# Designing an antibody against a DUF427 protein

The target is a DUF427 domain-containing protein, named for a domain of unknown function. The binding site spans strands and loops, mixing charged side chains with aromatic and nonpolar ones.

Target sequence: MSDTTAERTHSVTTEPAVHRVRVLAGDQVLADSTRAVVLHETNHADRYYLPREDVNWDLLQETSSASHCPVKGDADDYWSLKSDPDTDVAWSYPTPFDYLQSIAGHVAFYSERVQVDAAELLPR

Starting antibody Fv: VH: QVQLVQSGAEVKKPGSSVKVSCKASGYTFNAYAISWVRQAPGQGLEWIGGIFPLLDNANYNAKFQGRVTITVDKSTTTAYMELSSLRSEDTAVYFCARVELPPDDSYIDVWGQGTTVTVSS VL: DIQMTQSPSSLSASVGDRVTITCKASQSISYYVAWYQQKPGKAPKFLIYAGYFLASGVPDRFSGSGSGTDFTLTISSLQPEDFATYFCQQSYSSLYTFGQGTKLEIK

In silico complex, binder last:
Amino acid sequence: MSDTTAERTHSVTTEPAVHRVRVLAGDQVLADSTRAVVLHETNHADRYYLPREDVNWDLLQETSSASHCPVKGDADDYWSLKSDPDTDVAWSYPTPFDYLQSIAGHVAFYSERVQVDAAELLPR
Amino acid sequence: QVQLVQSGAEVKKPGSSVKVSCKASGYTFNAYAISWVRQAPGQGLEWIGGIFPLLDNANYNAKFQGRVTITVDKSTTTAYMELSSLRSEDTAVYFCARVELPPDDSYIDVWGQGTTVTVSS
Amino acid sequence: DIQMTQSPSSLSASVGDRVTITCKASQSISYYVAWYQQKPGKAPKFLIYAGYFLASGVPDRFSGSGSGTDFTLTISSLQPEDFATYFCQQSYSSLYTFGQGTKLEIK
């Protein structure tokens, strides 16, 4: 590796998810989509980004959280469960960097905090 | 208001075990990982391992694998770290710590007060 | 294991000085670095993550920078409460590792 491109071994790619994606908090369905985009990132578990129209907004409320990712852009939109308003469960990049336009305005959920099922096991 | 309160100091003999508790309050316990970090006298910080309470999934530094067990009790919002086959070099302050999760990363945002463990003959 | 090497190991400075502490990773860790402040007899305190001020009350005189292998914590105008030991930490791998620390002392 002899040039500046060598420092960019960190990779972020996206593709359409091949499976239905459901997001649950206990028995409540927070989102259910057949149009998710899966984001692959070096040394990270996959993240599923769902269209906003597939999210059950009645269960969520916006928070004031924000963050910056040097390779994705600004995550300016965050949500918590209305039942647990102090803990964010979801985020969005409304204006990600150009190469990630596939996730612009889509919603991802913390699989660490809610159940994210990305498998064909369960019918609609 | 977020608090991690640890059990008191321990004096142990070589070859024995120690179990340190970490009572969490002021936040949704299942939403954050708990890490354990130690600091030997005059030394830096060493990550021992961590656990995601919702997933009940512990991960360990290989240096301690086989001697350490990290568990949680969700009903009491308490994390535990048990270190066995103690040696004098295990003398340290042991911290529990809450891990905050940016979308694709993690960092420690809240630390317990520390538990001094002294291993001596 | 990803090793984090801090320099200097100790530093004497005066109130008002600009202070720079560096941290080198043994391999590229992109931007996944956090900084902690520790005063004697106390637990470490989260200070800054990857150039963000995420801890409540962290003043804007603290800044972080770097990517790849070389990372820097800068205090633009040192205050009396800033004399402490500072640690960097990588979170790129699931095996967290810390730098050995930089002790910042009053001159």

Numbering runs sequentially along each chain, not by an antibody scheme. Every structure and binding change here is a computational prediction rather than an observation. Each round modifies the parent, the best design so far.

## Round 1: heavy-chain Val101, light-chain Lys92

With valine in place of heavy-chain Leu101 and lysine in place of light-chain Tyr92, predicted affinity is far lower. In the parent, Leu101 in CDR-H3 rests against target Tyr110 and Glu112, while Tyr92 in CDR-L3 meets target His10 and Asn43. Shortening one side chain and losing the other's ring may weaken this packing, but the variant cannot be placed reliably.

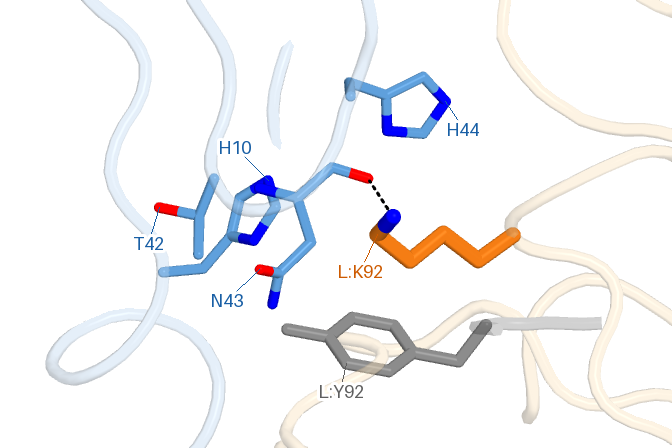
Light-chain Tyr92 (old side chain, gray) becomes lysine (new, orange), with target His10, Asn43 and His44 in blue. The close-ups each come from a single predicted structure, whose polar contacts are dashed; only those that persist from model to model count as bonds in the text.

## Round 2: light-chain Arg31 and Ala92

Arginine in place of light-chain Tyr31, with alanine in place of light-chain Tyr92, is predicted to impair binding. Tyr31 in CDR-L1 covers a nonpolar target patch of Cys69, Pro70 and Val71, which probably suits a ring better than a charge. Alanine also removes the ring at position 92. The resulting contacts are uncertain.

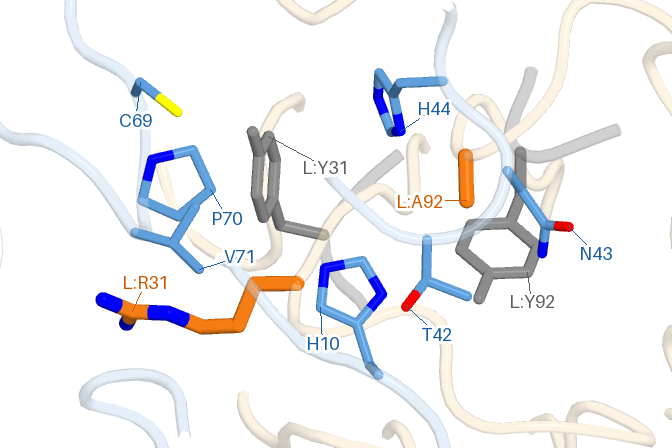
Light-chain Arg31 and Ala92 with target His10, Asn43, Pro70 and Val71.

## Round 3: heavy-chain Asp28 and Asn32

The heavy chain takes aspartate in place of Thr28 and asparagine in place of Tyr32, and predicted affinity decreases sharply. In the parent's CDR-H1, Thr28 hydrogen-bonds to target Asp84 and Thr87, and Tyr32 grazes target Arg113. No dependable structure emerges, though repulsion between the new aspartate and Asp84 is plausible.

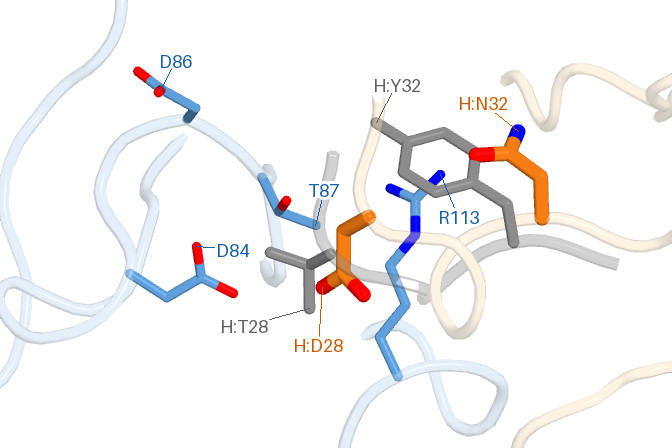
Heavy-chain Asp28 and Asn32 with target Asp84, Thr87 and Arg113.

## Round 4: heavy-chain Trp104, light-chain Lys92

Predicted binding is greatly reduced by tryptophan in place of heavy-chain Asp104 together with lysine in place of light-chain Tyr92. Asp104 in CDR-H3, though close to the target's acidic Glu41, forms salt bridges with target Arg47 and Lys72. Tryptophan cannot make these bridges, and the Tyr92 ring is gone again. Where this variant sits is unclear.

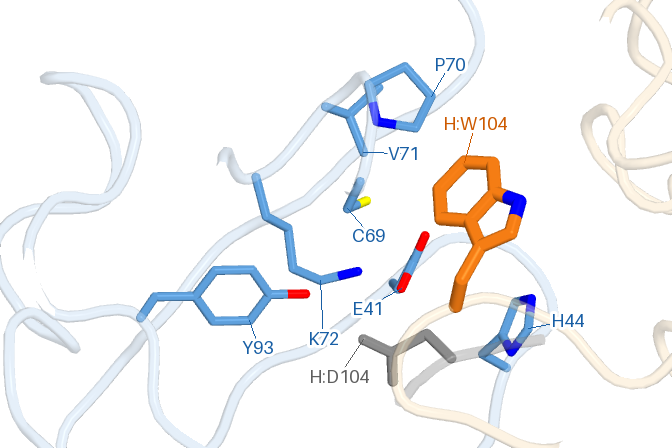
Heavy-chain Trp104 with target Glu41, His44 and Lys72.

## Round 5: light-chain Trp31 and Phe32

Tryptophan in place of Tyr31 and phenylalanine in place of Tyr32, both light-chain substitutions, leave predicted affinity about the same. Trp31 keeps target Pro70 and Val71, trading Cys69 for His10. Phe32 still lies against target His10 and His44 but lacks tyrosine's hydrogen bond to Glu41, and light-chain Ser30 loses its His10 contact. Other aromatic rings seem tolerable here, but the parent stays.

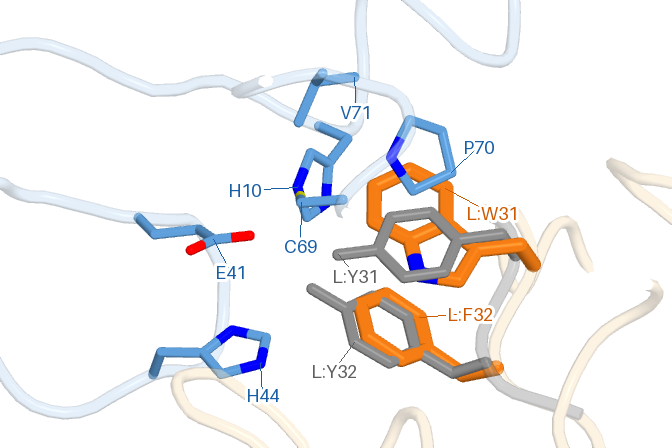
Light-chain Trp31 and Phe32 with target His10, Glu41, His44 and Pro70.

## Round 6: heavy-chain Met32 and Ser104

Predicted affinity is much lower with methionine in place of heavy-chain Tyr32 and serine in place of heavy-chain Asp104. Tyr32 has only a marginal contact to lose, so the missing salt bridges are the likelier cause, although the new arrangement is unresolved. Serine is small, which suggests bulk is not the only concern at position 104.

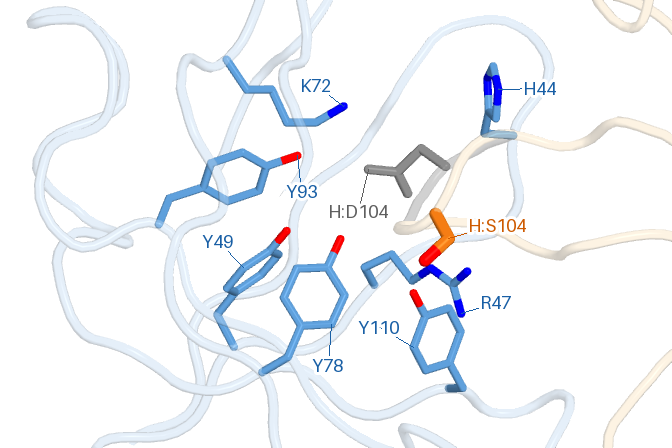
Heavy-chain Ser104, overlaid on the parent's pose, with target His44, Arg47 and Lys72.

## Round 7: heavy-chain Leu52 and Asn103

With leucine in place of heavy-chain Phe52 and asparagine in place of heavy-chain Pro103, predicted binding is essentially unchanged. Leu52 in CDR-H2 preserves the contact with target Glu112. Asn103 retains target Arg47 and Trp91, exchanging packing against Tyr78 for hydrogen bonds to Ser67 and Tyr93. Those bonds may only repay the cost of removing a polar group from water. Neither substitution is kept.

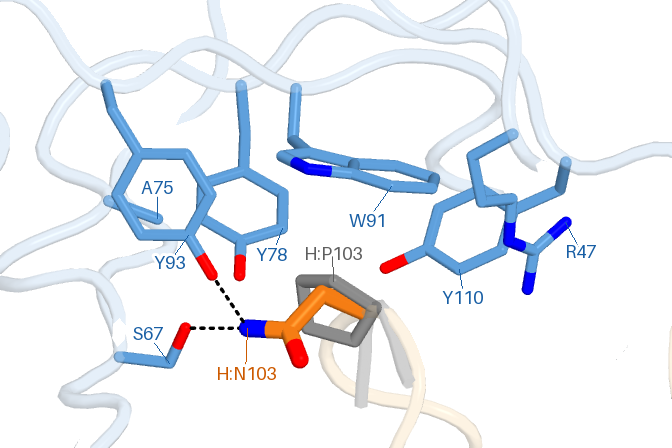
Heavy-chain Asn103 with target Ser67, Tyr78, Trp91 and Tyr93.

## Round 8: heavy-chain Tyr54 and Tyr104

Tyrosine in place of both heavy-chain Leu54 and Asp104 is predicted to impair binding severely. The parent's Leu54 leans on target Arg113, where a larger ring might fit poorly, and position 104 again loses its charge. The modelled complex is too uncertain to separate these explanations.

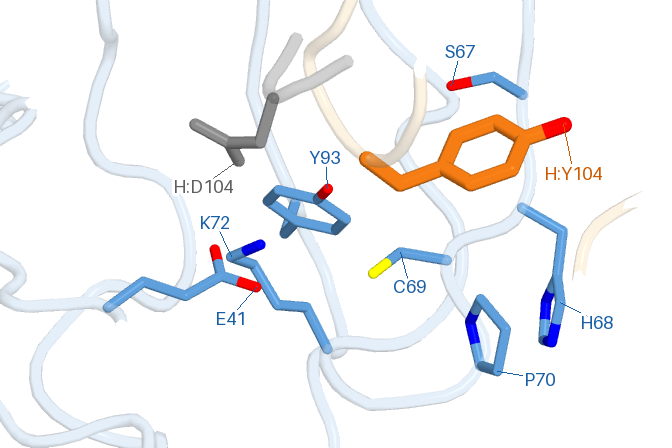
Heavy-chain Tyr104 with target Glu41, Cys69 and Lys72.

## Round 9: heavy-chain Arg103 and Thr104

Arginine goes in place of heavy-chain Pro103 and threonine in place of heavy-chain Asp104, and predicted affinity decreases steeply. Without a trustworthy structure, charge offers the simplest inference: a loop facing target Arg47 and Lys72 loses an acid and gains a base.

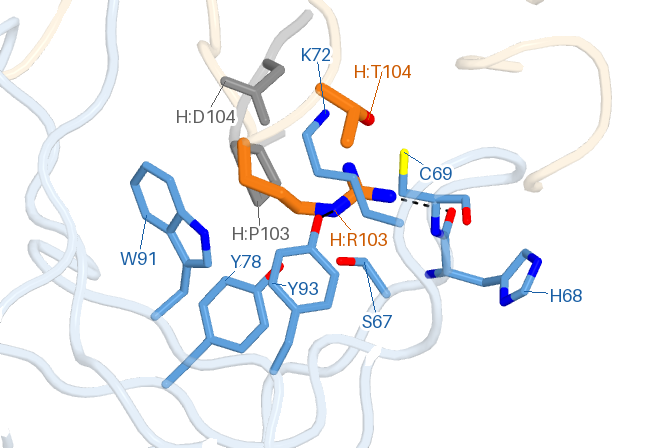
Heavy-chain Arg103 and Thr104 with target Lys72, Tyr78 and Trp91.

## Round 10: light-chain Arg32 and Ile93

With arginine in place of light-chain Tyr32 and isoleucine in place of light-chain Ser93, predicted affinity is higher. Arg32 gives up packing against target His10 and His44 but replaces the hydrogen bond to Glu41 with a salt bridge. Ile93 brushes target Asn43, whereas serine had no steady contact. The charge pair probably matters more, though it is not tested alone. This design becomes the parent.

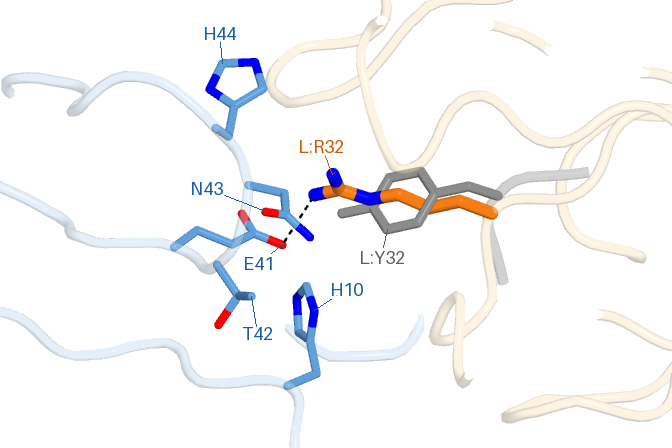
Light-chain Arg32 with target His10, Glu41 and His44.

## Round 11: heavy-chain Phe55 and Lys102

Phenylalanine in place of heavy-chain Leu55, with lysine in place of heavy-chain Pro102, is predicted to improve binding. Phe55, like leucine, only skims target Ser111, now reaching Glu112 too. Lys102 makes a backbone hydrogen bond to target Arg47, which proline merely grazed.

Nearby, heavy-chain Leu101 gains contact with target Arg113 but loses its backbone bond to Tyr110, while light-chain Tyr92 gains one to target Asn43. Removing a rigid proline may let CDR-H3 settle differently. Both substitutions carry forward.

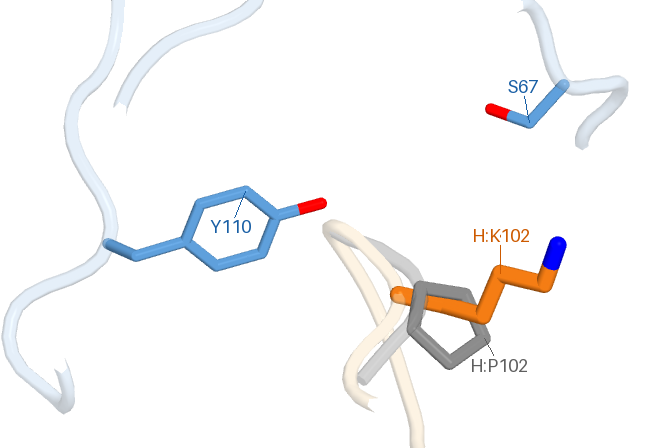
Heavy-chain Lys102 with target Ser67 and Tyr110.

## Round 12: heavy-chain Asp31 and Val102

Aspartate in place of heavy-chain Ala31 and valine in place of heavy-chain Lys102 make predicted affinity far lower than the new parent's. Ala31 nestles against target Arg113 and hydrogen-bonds to it through the backbone. Either this fit or the backbone bond from position 102 could be disturbed, but the variant's placement is unreliable.

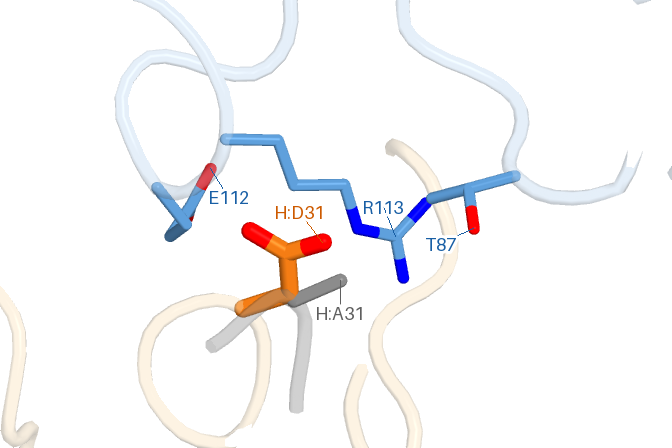
Heavy-chain Asp31 with target Thr87, Glu112 and Arg113.

## Round 13: heavy-chain Asp31, light-chain Gln30

With aspartate in place of heavy-chain Ala31 and glutamine in place of light-chain Ser30, predicted binding is strongly reduced. Ser30 contacts target His10 in the parent, and the new contacts cannot be assigned. Asp31, shared with the previous round, is the main suspect. An acid might seem suited to target Arg113, but space may be tight, and target Asp84 and Glu112 could repel it.

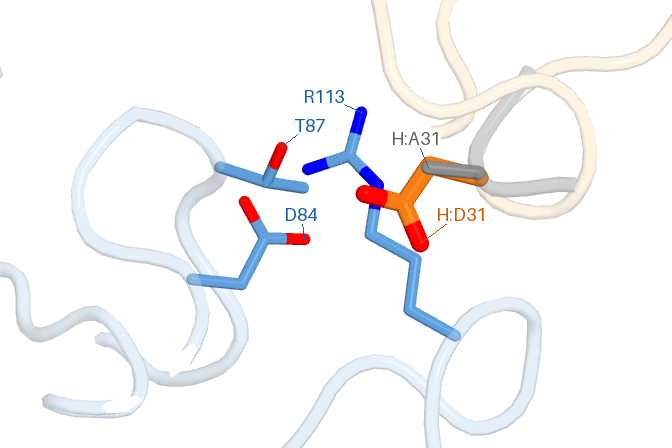
Heavy-chain Asp31, overlaid on the parent's pose, with target Asp84, Thr87 and Arg113.

## Round 14: heavy-chain Leu55, light-chain Trp53

Leucine in place of heavy-chain Phe55 and tryptophan in place of light-chain Phe53 leave predicted affinity roughly level. Leu55 lightly touches target Ser111, and Trp53 in CDR-L2 just reaches target Ala66, where phenylalanine had no stable contact. Heavy-chain Lys102 loses its bond to target Arg47, while heavy-chain Asp104 gains a salt bridge there. The reversal hints that Phe55 contributes little, unless Trp53 compensates. The parent is retained.

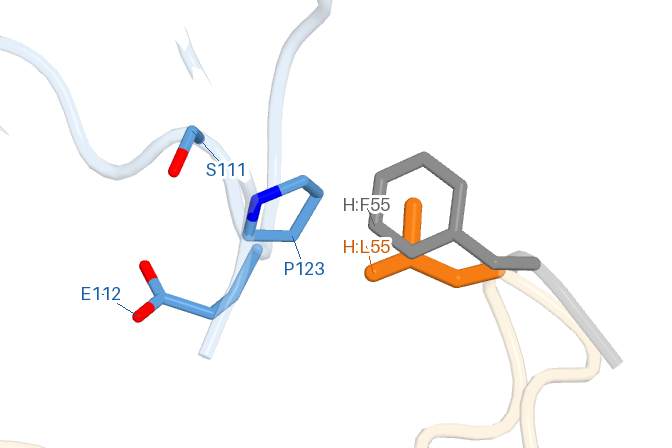
Heavy-chain Leu55 with target Ser111, Glu112 and Pro123.

## The final design

The best design comes from round 11, with far higher predicted affinity than the start and a confidently modelled interface. It carries light-chain Arg32 and Ile93 and heavy-chain Phe55 and Lys102.

Final sequences: VH: QVQLVQSGAEVKKPGSSVKVSCKASGYTFNAYAISWVRQAPGQGLEWIGGIFPLFDNANYNAKFQGRVTITVDKSTTTAYMELSSLRSEDTAVYFCARVELKPDDSYIDVWGQGTTVTVSS VL: DIQMTQSPSSLSASVGDRVTITCKASQSISYRVAWYQQKPGKAPKFLIYAGYFLASGVPDRFSGSGSGTDFTLTISSLQPEDFATYFCQQSYISLYTFGQGTKLEIK

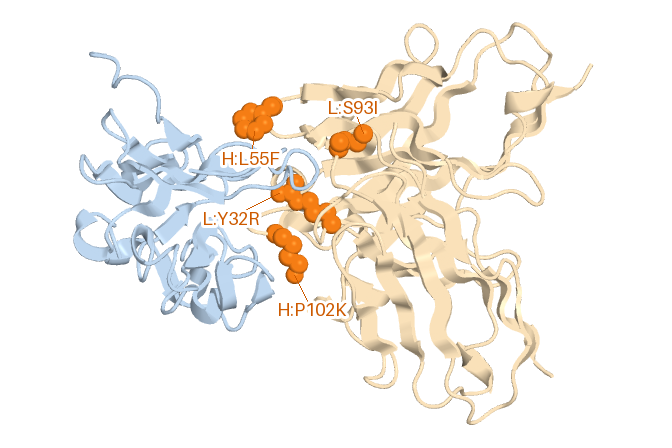
The final complex, with the target pale blue, the binder pale orange and the substituted side chains as orange spheres.

## What this target wants

The predictions favor matched charges: heavy-chain Asp104 with target Lys72, heavy-chain Glu100 with target Arg113, and light-chain Arg32 with target Glu41. They also favor aromatic rings at light-chain 31 and 92. On the heavy chain, they point to a neutral hydrogen-bonding residue at 28, a small one at 31, leucine at 101 and lysine at 102, while 52 and 103 appear more tolerant.

The changes to avoid are replacing heavy-chain Asp104, adding aspartate at heavy-chain 28 or 31, and removing those light-chain rings. Because every substitution comes paired with another, these preferences for individual positions remain inferences.